Side-chain swaps in an antibody against a UPF0102 protein

Target, UPF0102 protein GXZ86_02520 from Eubacteriales: MKKSYEKGLQGEQIAAQYLEAIGYKILKTRYRIIGGEIDLIVKDGDVTCFVEVKYRPDARLGDALDAITEKKLARIAYAKKVWLQEHPATKTRTDIVEITRAGVRLLKGE

Starting antibody Fv: VH: QVQLQQSGTELVMPGASVKMSCKASGYTFDSGPSHWVKQRPGQGLEWIGSINPDWDSISHNEKFKGKATLTVDESSSTAYMQLSSLTSEDSAVYFCSRGAGYSLGMAYWGQGTSVTVSS VL: DIVLTQSPAILSVSPGERVSFSCRASQNVDPFLHWYQQRTNESPRLIIKYATQSVSGIPSRFSGSGSGTDFTLSINSVESEDIADYYCQQSFPIVSTFGGGTKLELK

The predicted pose of the binder on its target:
């Protein structure tokens, strides 16, 4: 459990660097509220992106059994709602940054 | 503009400890990692470690684990490094640096703190 | 640990020449590779970030290229003010290392 938490923090740091390297602006890291959480909130031009980070240094691409449950999805959705009440945006997207031993990739959502 | 001001020259005895500071100033200074870098006279740059308060994260060059202790005071925008059990090998200039935004590239550098361990 | 190997250790050039600095990583660090200039008795200065990206205030004669494990810093027409030591630095995943440096000298 403590190792998993530390790996999660490493992944978020790698993702923040990567997203800056490809031209995104970081708006918030580790957005946590009662009932919700988002790993990174960024801007891709005029699009506000809510980013989930998957740090799997020992996995191959496609070993995607993670803990994104209906409960976690609800927590993310609630955090998005709260953020947008305070920071209105006309365009939004949910993205995944996947980090494996092969490197870092951005999976843009819709 | 971001400016990093480091504490002054230290002349210390072997076996002692020293704590140096790196104060950041600038209207647009953001949170992000602080880095510490060692340079002995006539030698190259050697990364000591980094502290990133956004993620409560400290990383060290393995060579400096146990030698260097990194802390920050967010209210004063000051990073600190303490060096313990000093030897002549610790005589060097110590730089602090910070990234622009969340980059671990070192965009801003302090002027260096010279440490001389008397033999 | 990731090792950065810079070559050569010393480059001797005349003003106006093109020069290239090599940095090879022991594993893929792309794009997390940065270049620094350090003049004598000065703090280092960031000149290229993320392997290829320009840095505000750095002359356009400086450029970065490469990917994966092989990276190059170039100065397309050396000026006397460019005499310095040059270092590469990697920042992947959250630990960092510097290369050993390359000294640029005038002939």

HC and LC mark the antibody's heavy and light chains, each numbered sequentially; residues without a prefix belong to the target. The site centres on a helix spanning L9 to I22, flanked by strand and loop residues at I26 to R30, Y55 to P57 and I99 to V104. Initially, HC W55 and HC Y102 lie between the helix and the I26 to R30 stretch, while the LC loops cover I14, Q17, Y18 and A21.

All structures and binding outcomes here are predictions, untested by experiment. Each design is built from and compared with the reference, the best so far, beginning with the starting antibody.

1. What does HC D56T/G101Q/S103R do in CDR-H2 and CDR-H3? Result: predicted affinity is far lower. In the reference, HC D56 forms a salt bridge with R30, HC G101 grazes E20, and HC S103 hydrogen-bonds to E20 through the backbone. The variant has no reliable pose. Losing the charge pair or crowding E20 could be responsible, but the swaps cannot be separated.

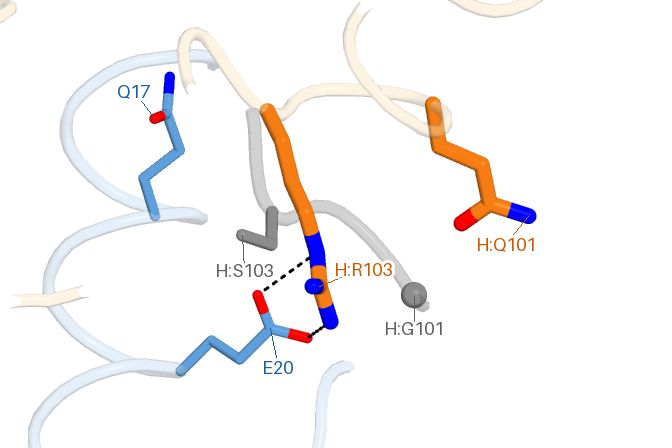
HC S103R/G101Q near target Q17 and E20, with old side chains gray, new ones orange and target residues blue. Only one of the repeated predictions is pictured each time, with dashes for its possible hydrogen bonds; the text counts only contacts that most of the models share.

2. How does HC F29S/S31G/P33S in CDR-H1 fare with LC V95P in CDR-L3? Result: the design comes out behind in the prediction. None of these positions touches the target steadily in the reference, and the variant's placement is uncertain, so contacts offer no explanation. Exchanging prolines and adding glycine may alter loop shape.

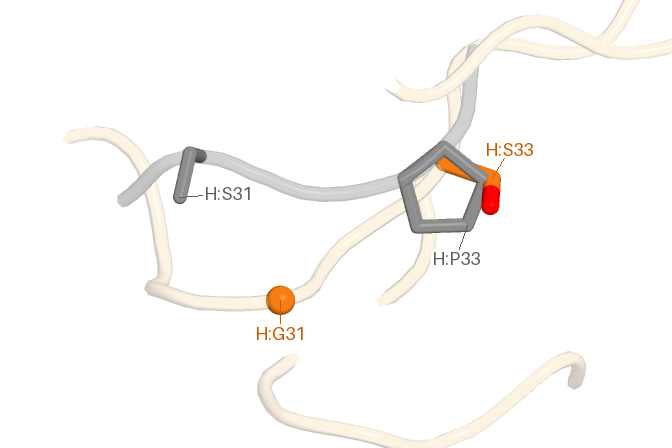
HC P33S/S31G laid onto the reference pose, with no target residue close enough to draw.

3. What follows from LC N28G/Y50H, in CDR-L1 and CDR-L2? Result: predicted affinity is about the same, and the reference stays. LC H50 rests against A21 as the tyrosine did, suggesting that a smaller ring can cover this alanine. LC G28 gives up a faint contact with A102, and LC F92 stops packing against I14.

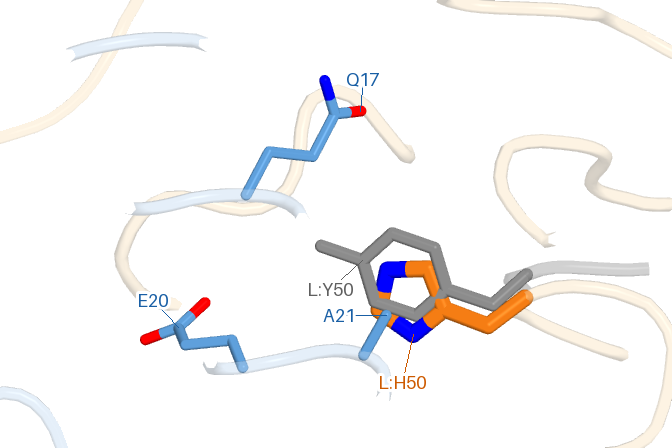
LC Y50H beside target Q17, E20 and A21.

4. What is the effect of HC D56W/L104I with LC Y50E? Result: the modelled interface deteriorates sharply, leaving no dependable pose. Tryptophan cannot reproduce the HC D56 salt bridge to R30, and glutamate puts a charge where LC Y50 covered nonpolar A21. HC L104, which packed against and hydrogen-bonded to Q17, changes too, so the cause is unresolved.

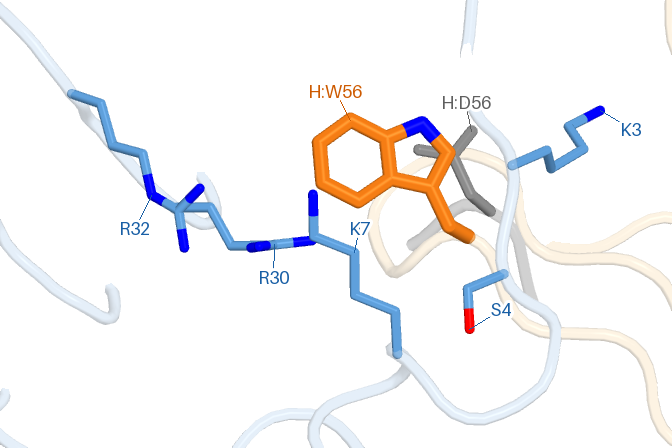
HC D56W with target K3, S4, K7, R30 and R32.

5. How does HC N52D combine with LC N28D/S91I/F92L? Result: the predicted effect is strongly negative. The reference asparagines only brush Q13 and A102, respectively, whereas LC S91 hydrogen-bonds to Q17 through side chain and backbone, and LC F92 leans on I14. No convincing pose emerges. The lost hydroxyl or the added negative charges may contribute, but neither is tested alone.

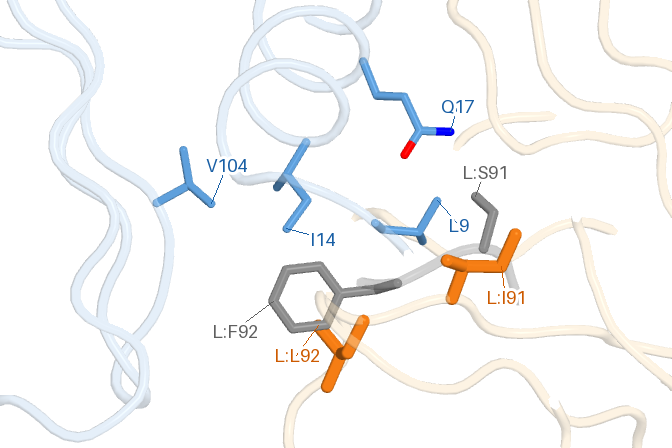
LC F92L/S91I near target L9, I14, Q17 and V104.

6. Where does HC N52H/G101K/Y102L with LC I94F lead? Result: it falls far behind in the prediction, without a settled pose. HC Y102 had spread across A16, E20, I26 and T29, a surface that leucine may be too small to cover. The other swaps disturb light contacts from HC N52 to Q13 and HC G101 to E20, plus LC I94's packing on Q10 and Q13, so the blame cannot be assigned.

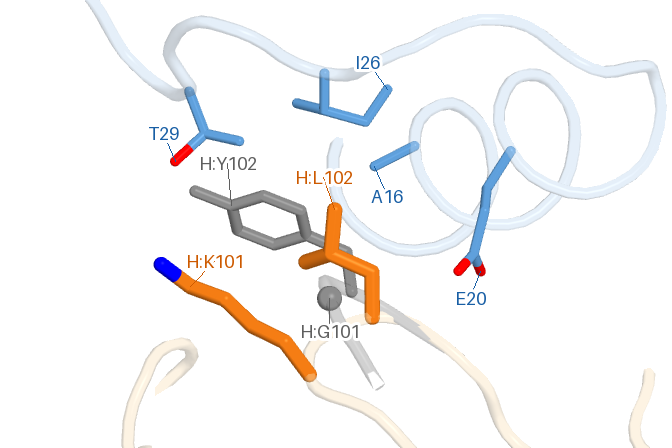
HC Y102L/G101K with target A16, E20, I26 and T29.

7. What about HC S57L/S103K with LC F32L/Q53V? Result: predicted affinity is much lower. In the reference, HC S57 hydrogen-bonds to Q13, HC S103 to E20 and LC Q53 to the A21 backbone, while LC F32 lies against Q17 and Y18. The variant cannot be placed with confidence. Leucine and valine side chains cannot hydrogen-bond, which may matter at HC 57 and LC 53.

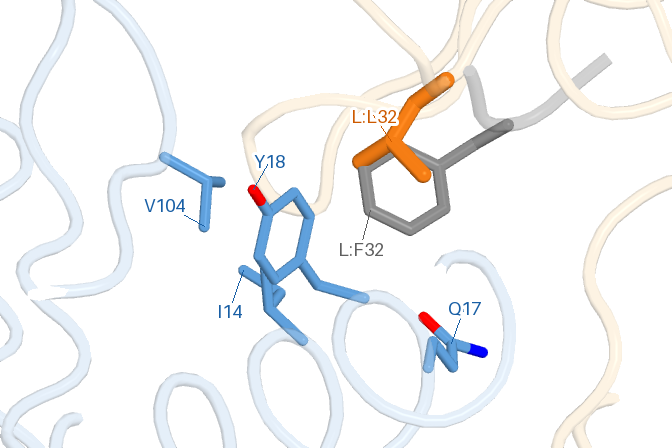
LC F32L near target I14, Q17, Y18 and V104.

8. What does LC Y50G do alone in CDR-L2? Result: the modelled interface deteriorates severely. Glycine removes the ring that covered A21, and no trustworthy pose remains. Since histidine was tolerated in design 3, the likely need is for a ring or similar bulk, although glycine could also loosen the loop.

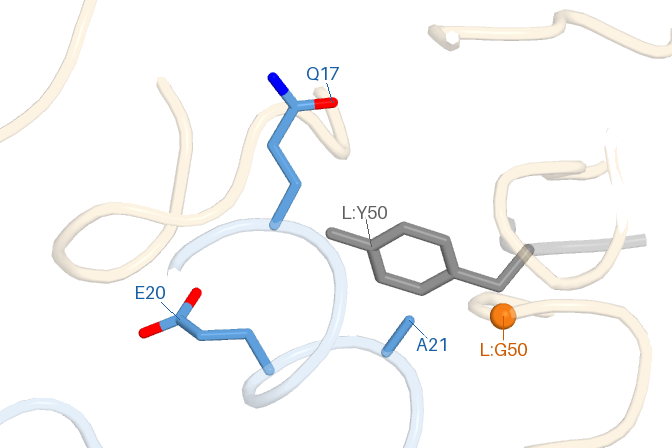
LC Y50G beside target Q17, E20 and A21.

9. And HC S31R alone in CDR-H1? Result: predicted affinity is higher, and this becomes the reference. Neither serine nor arginine contacts the target steadily. Elsewhere, HC D54 gains a hydrogen bond to T29, and LC P93 loosens from I14. The benefit belongs to this swap but appears indirect, and the contacts do not reveal its mechanism.

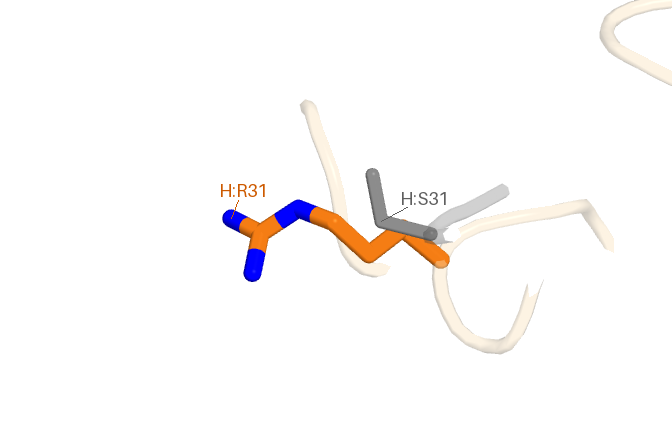
HC S31R, with no target residue near enough to show.

10. How does HC W55Y/G101H/Y102I fare in CDR-H2 and CDR-H3? Result: the predicted effect is heavily negative, with no credible pose. HC W55 had packed against L9, E12, Q13, A16, T29 and R30 and hydrogen-bonded to E12. Shrinking both it and HC Y102 plausibly leaves the surface around A16 and T29 poorly filled. Histidine at HC 101 might also crowd E20.

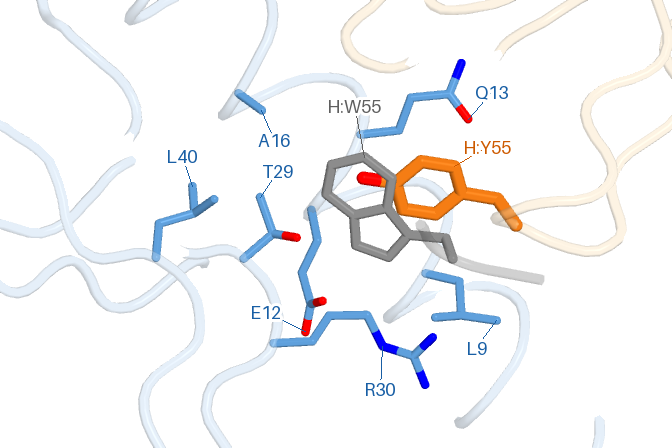
HC W55Y among target L9, E12, Q13, A16, T29, R30 and L40.

11. What happens with LC I94F by itself in CDR-L3? Result: it comes out behind in the prediction. Phenylalanine meets Q10 and Q13 just as isoleucine did. However, HC Y102 loses its packing on A16, HC L104 its backbone hydrogen bond to Q17, and LC F32 its contact with V104. In this setting, the larger ring seems to unsettle the other loops.

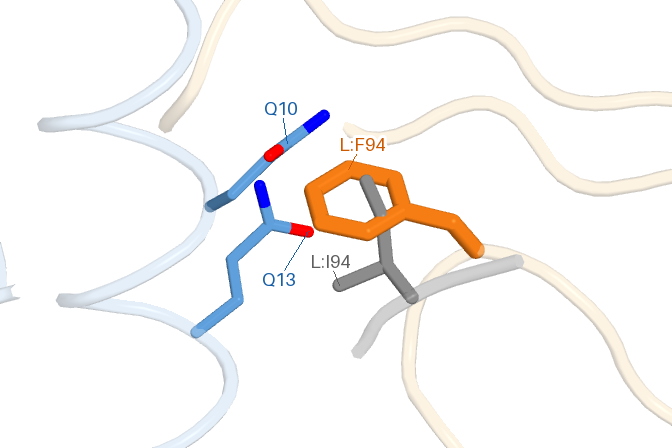
LC I94F against target Q10 and Q13.

12. What does HC L104I bring with LC N28A/S91K? Result: predicted affinity is essentially unchanged, so the reference stands. The pose shifts. HC I104 packs against A16, Q17 and I26, and its backbone bond moves from Q17 to E20. LC A28 loses a hydrogen bond to the A102 backbone, and LC K91 only skims Q17. HC Y102 trades A16 for K28 and HC D54 packs against R30, while the HC D56 salt bridge and the HC S57 bond to Q13 disappear. Gains and losses apparently balance.

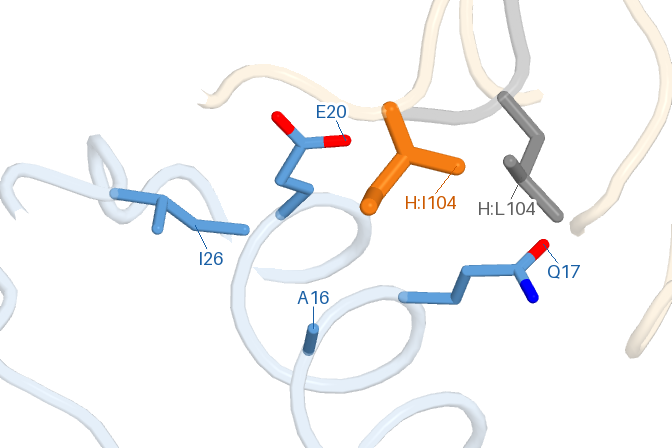
HC L104I with target A16, Q17, E20 and I26, the old binder laid onto the new pose.

13. How does HC F29D fare with LC P31I/Q53R/P93F? Result: the modelled interface improves, making this the reference. HC 29 stays clear of the target, LC 31 moves its light touch from Y18 to A21, and LC R53 keeps the bond to the A21 backbone. LC F93 grazes P57 as well as I14 and Y55, while LC F92 leaves I14 for G103 and V104. Hydrogen bonds from HC D54 to T29 and LC Y50 to Q17 vanish. The new packing may outweigh them, though no swap is isolated.

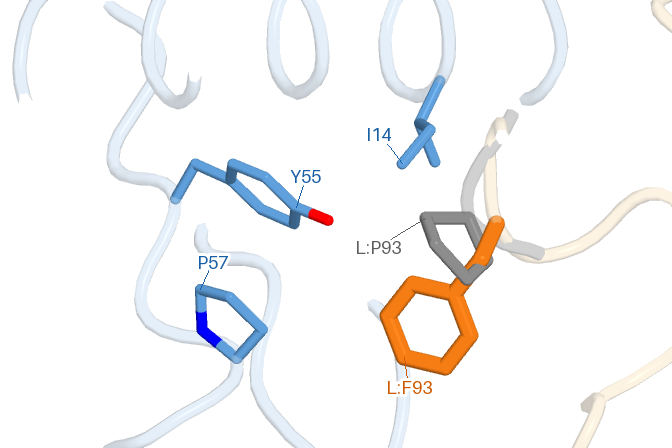
LC P93F near target I14, Y55 and P57.

14. What comes of HC L104F with LC D30N/R53K? Result: predicted affinity is lower. HC F104 keeps its hold on Q17 but packs against Q13 instead of I14. LC N30 loses faint contacts with G103 and V104. LC K53 lacks the bond to the A21 backbone, perhaps because glutamine and arginine present their hydrogen-bond donors at a better angle. Any of these changes could contribute.

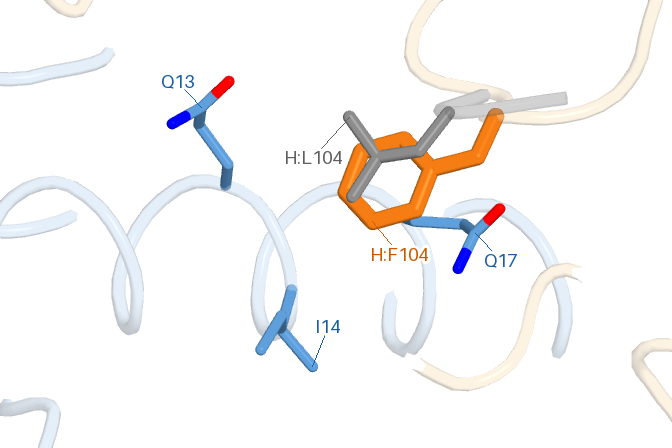
HC L104F beside target Q13, I14 and Q17.

15. What does LC F92L/I94F do in CDR-L3? Result: it comes out ahead in the prediction and becomes the reference. LC L92 keeps V104 but releases I99 and G103. LC F94 packs against Q10 and I14, leaving Q13, and makes a backbone hydrogen bond to Y55. LC F93 reaches T100, HC S59 bonds to Q10, and HC W55 adds a backbone bond to R30. LC I94F alone was unfavorable in design 11, so the smaller LC L92 or the swaps inherited from design 13 may let the ring fit.

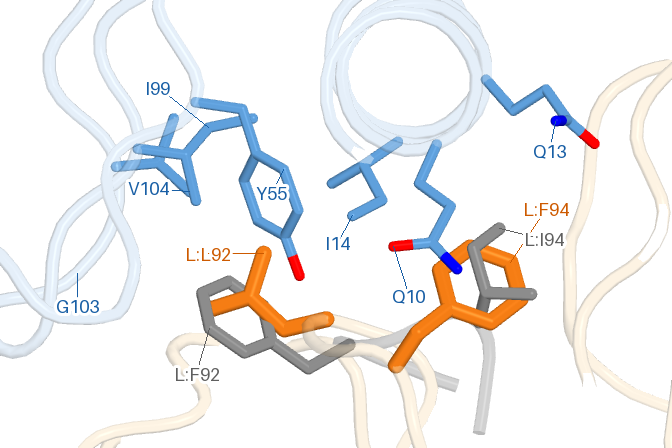
LC F92L/I94F with target Q10, Q13, I14, Y55, I99, G103 and V104.

16. How do HC Y102K and LC S91H work in the two CDR3 loops? Result: predicted affinity is far lower, and the pose is unreliable. Lysine could in principle pair with E20, but lacks the flat face that HC Y102 lays over A16, I26 and T29. Histidine may disrupt LC S91's hydrogen bonds to Q17. Design 12 tolerated losing those, which casts more suspicion on the missing tyrosine.

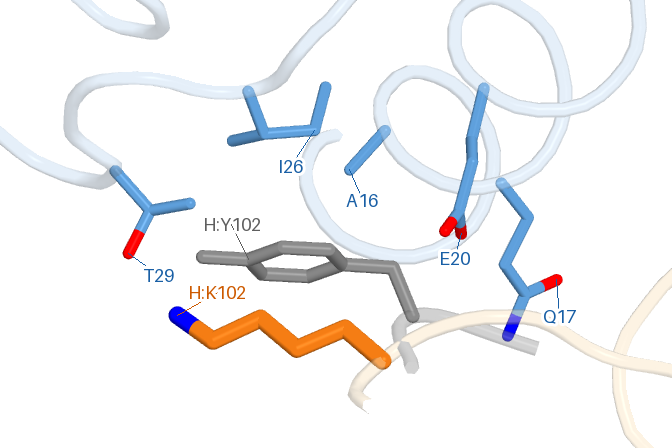
HC Y102K among target A16, Q17, E20, I26 and T29.

17. What results from HC G105F with LC F32L/V95P? Result: the predicted effect is positive, and the reference takes these swaps. HC F105 only brushes Q17, as glycine did, and LC 95 stays off the target. LC L32 retains Q17 but gives up Y18 and A21. LC N28 gains G103, while HC L104 loses Q13. These contacts hardly explain the gain; internal loop packing might. Both LC swaps appeared in unfavorable designs, 7 and 2, so their company seems to matter.

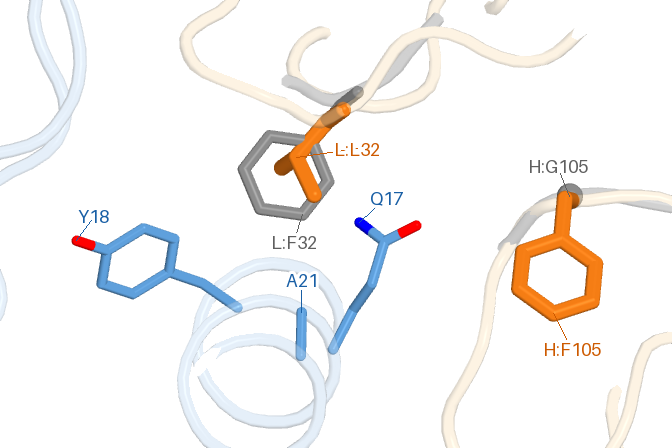
LC F32L and HC G105F near target Q17, Y18 and A21.

Design 17 is the best overall, far ahead of the start in the prediction and with a confidently modelled interface. It carries HC F29D/S31R/G105F and LC P31I/F32L/Q53R/F92L/P93F/I94F/V95P.

Final sequence: VH: QVQLQQSGTELVMPGASVKMSCKASGYTDDRGPSHWVKQRPGQGLEWIGSINPDWDSISHNEKFKGKATLTVDESSSTAYMQLSSLTSEDSAVYFCSRGAGYSLFMAYWGQGTSVTVSS VL: DIVLTQSPAILSVSPGERVSFSCRASQNVDILLHWYQQRTNESPRLIIKYATRSVSGIPSRFSGSGSGTDFTLSINSVESEDIADYYCQQSLFFPSTFGGGTKLELK

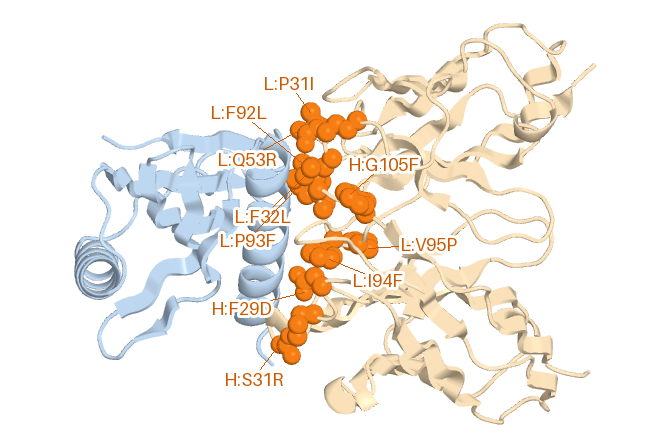
The final complex, with the target pale blue, the binder pale orange and side chains that differ from the start as orange spheres.

For this target, the predictions favor large aromatics around A16 and T29: HC W55 reaching L9, E12 and R30, and HC Y102 reaching E20 and I26. Every design replacing either falls far behind, though always with other swaps present. At A21, they favor a ring at LC 50 and a backbone hydrogen bond from glutamine or arginine at LC 53.

The favored model gives the helix's glutamines small polar partners: HC S59 for Q10, HC N52 and HC S57 for Q13, and LC S91 for Q17. Aliphatic HC L104 and LC L32 also pack against Q17, and acidic HC D56 pairs with R30. Design 12 shows that a shifted pose can do without some of these polar links. Hydrophobic LC L92, F93 and F94 together cover I14, P57, I99, T100 and V104.

The clearest things to avoid are glycine at LC 50 and phenylalanine at LC 94 without the neighboring changes. Replacing HC D56 or enlarging HC G101 also looks risky, although the evidence comes only from combined swaps. Finally, the predictions favor arginine at HC 31, a reminder that a position with no steady target contact can still matter.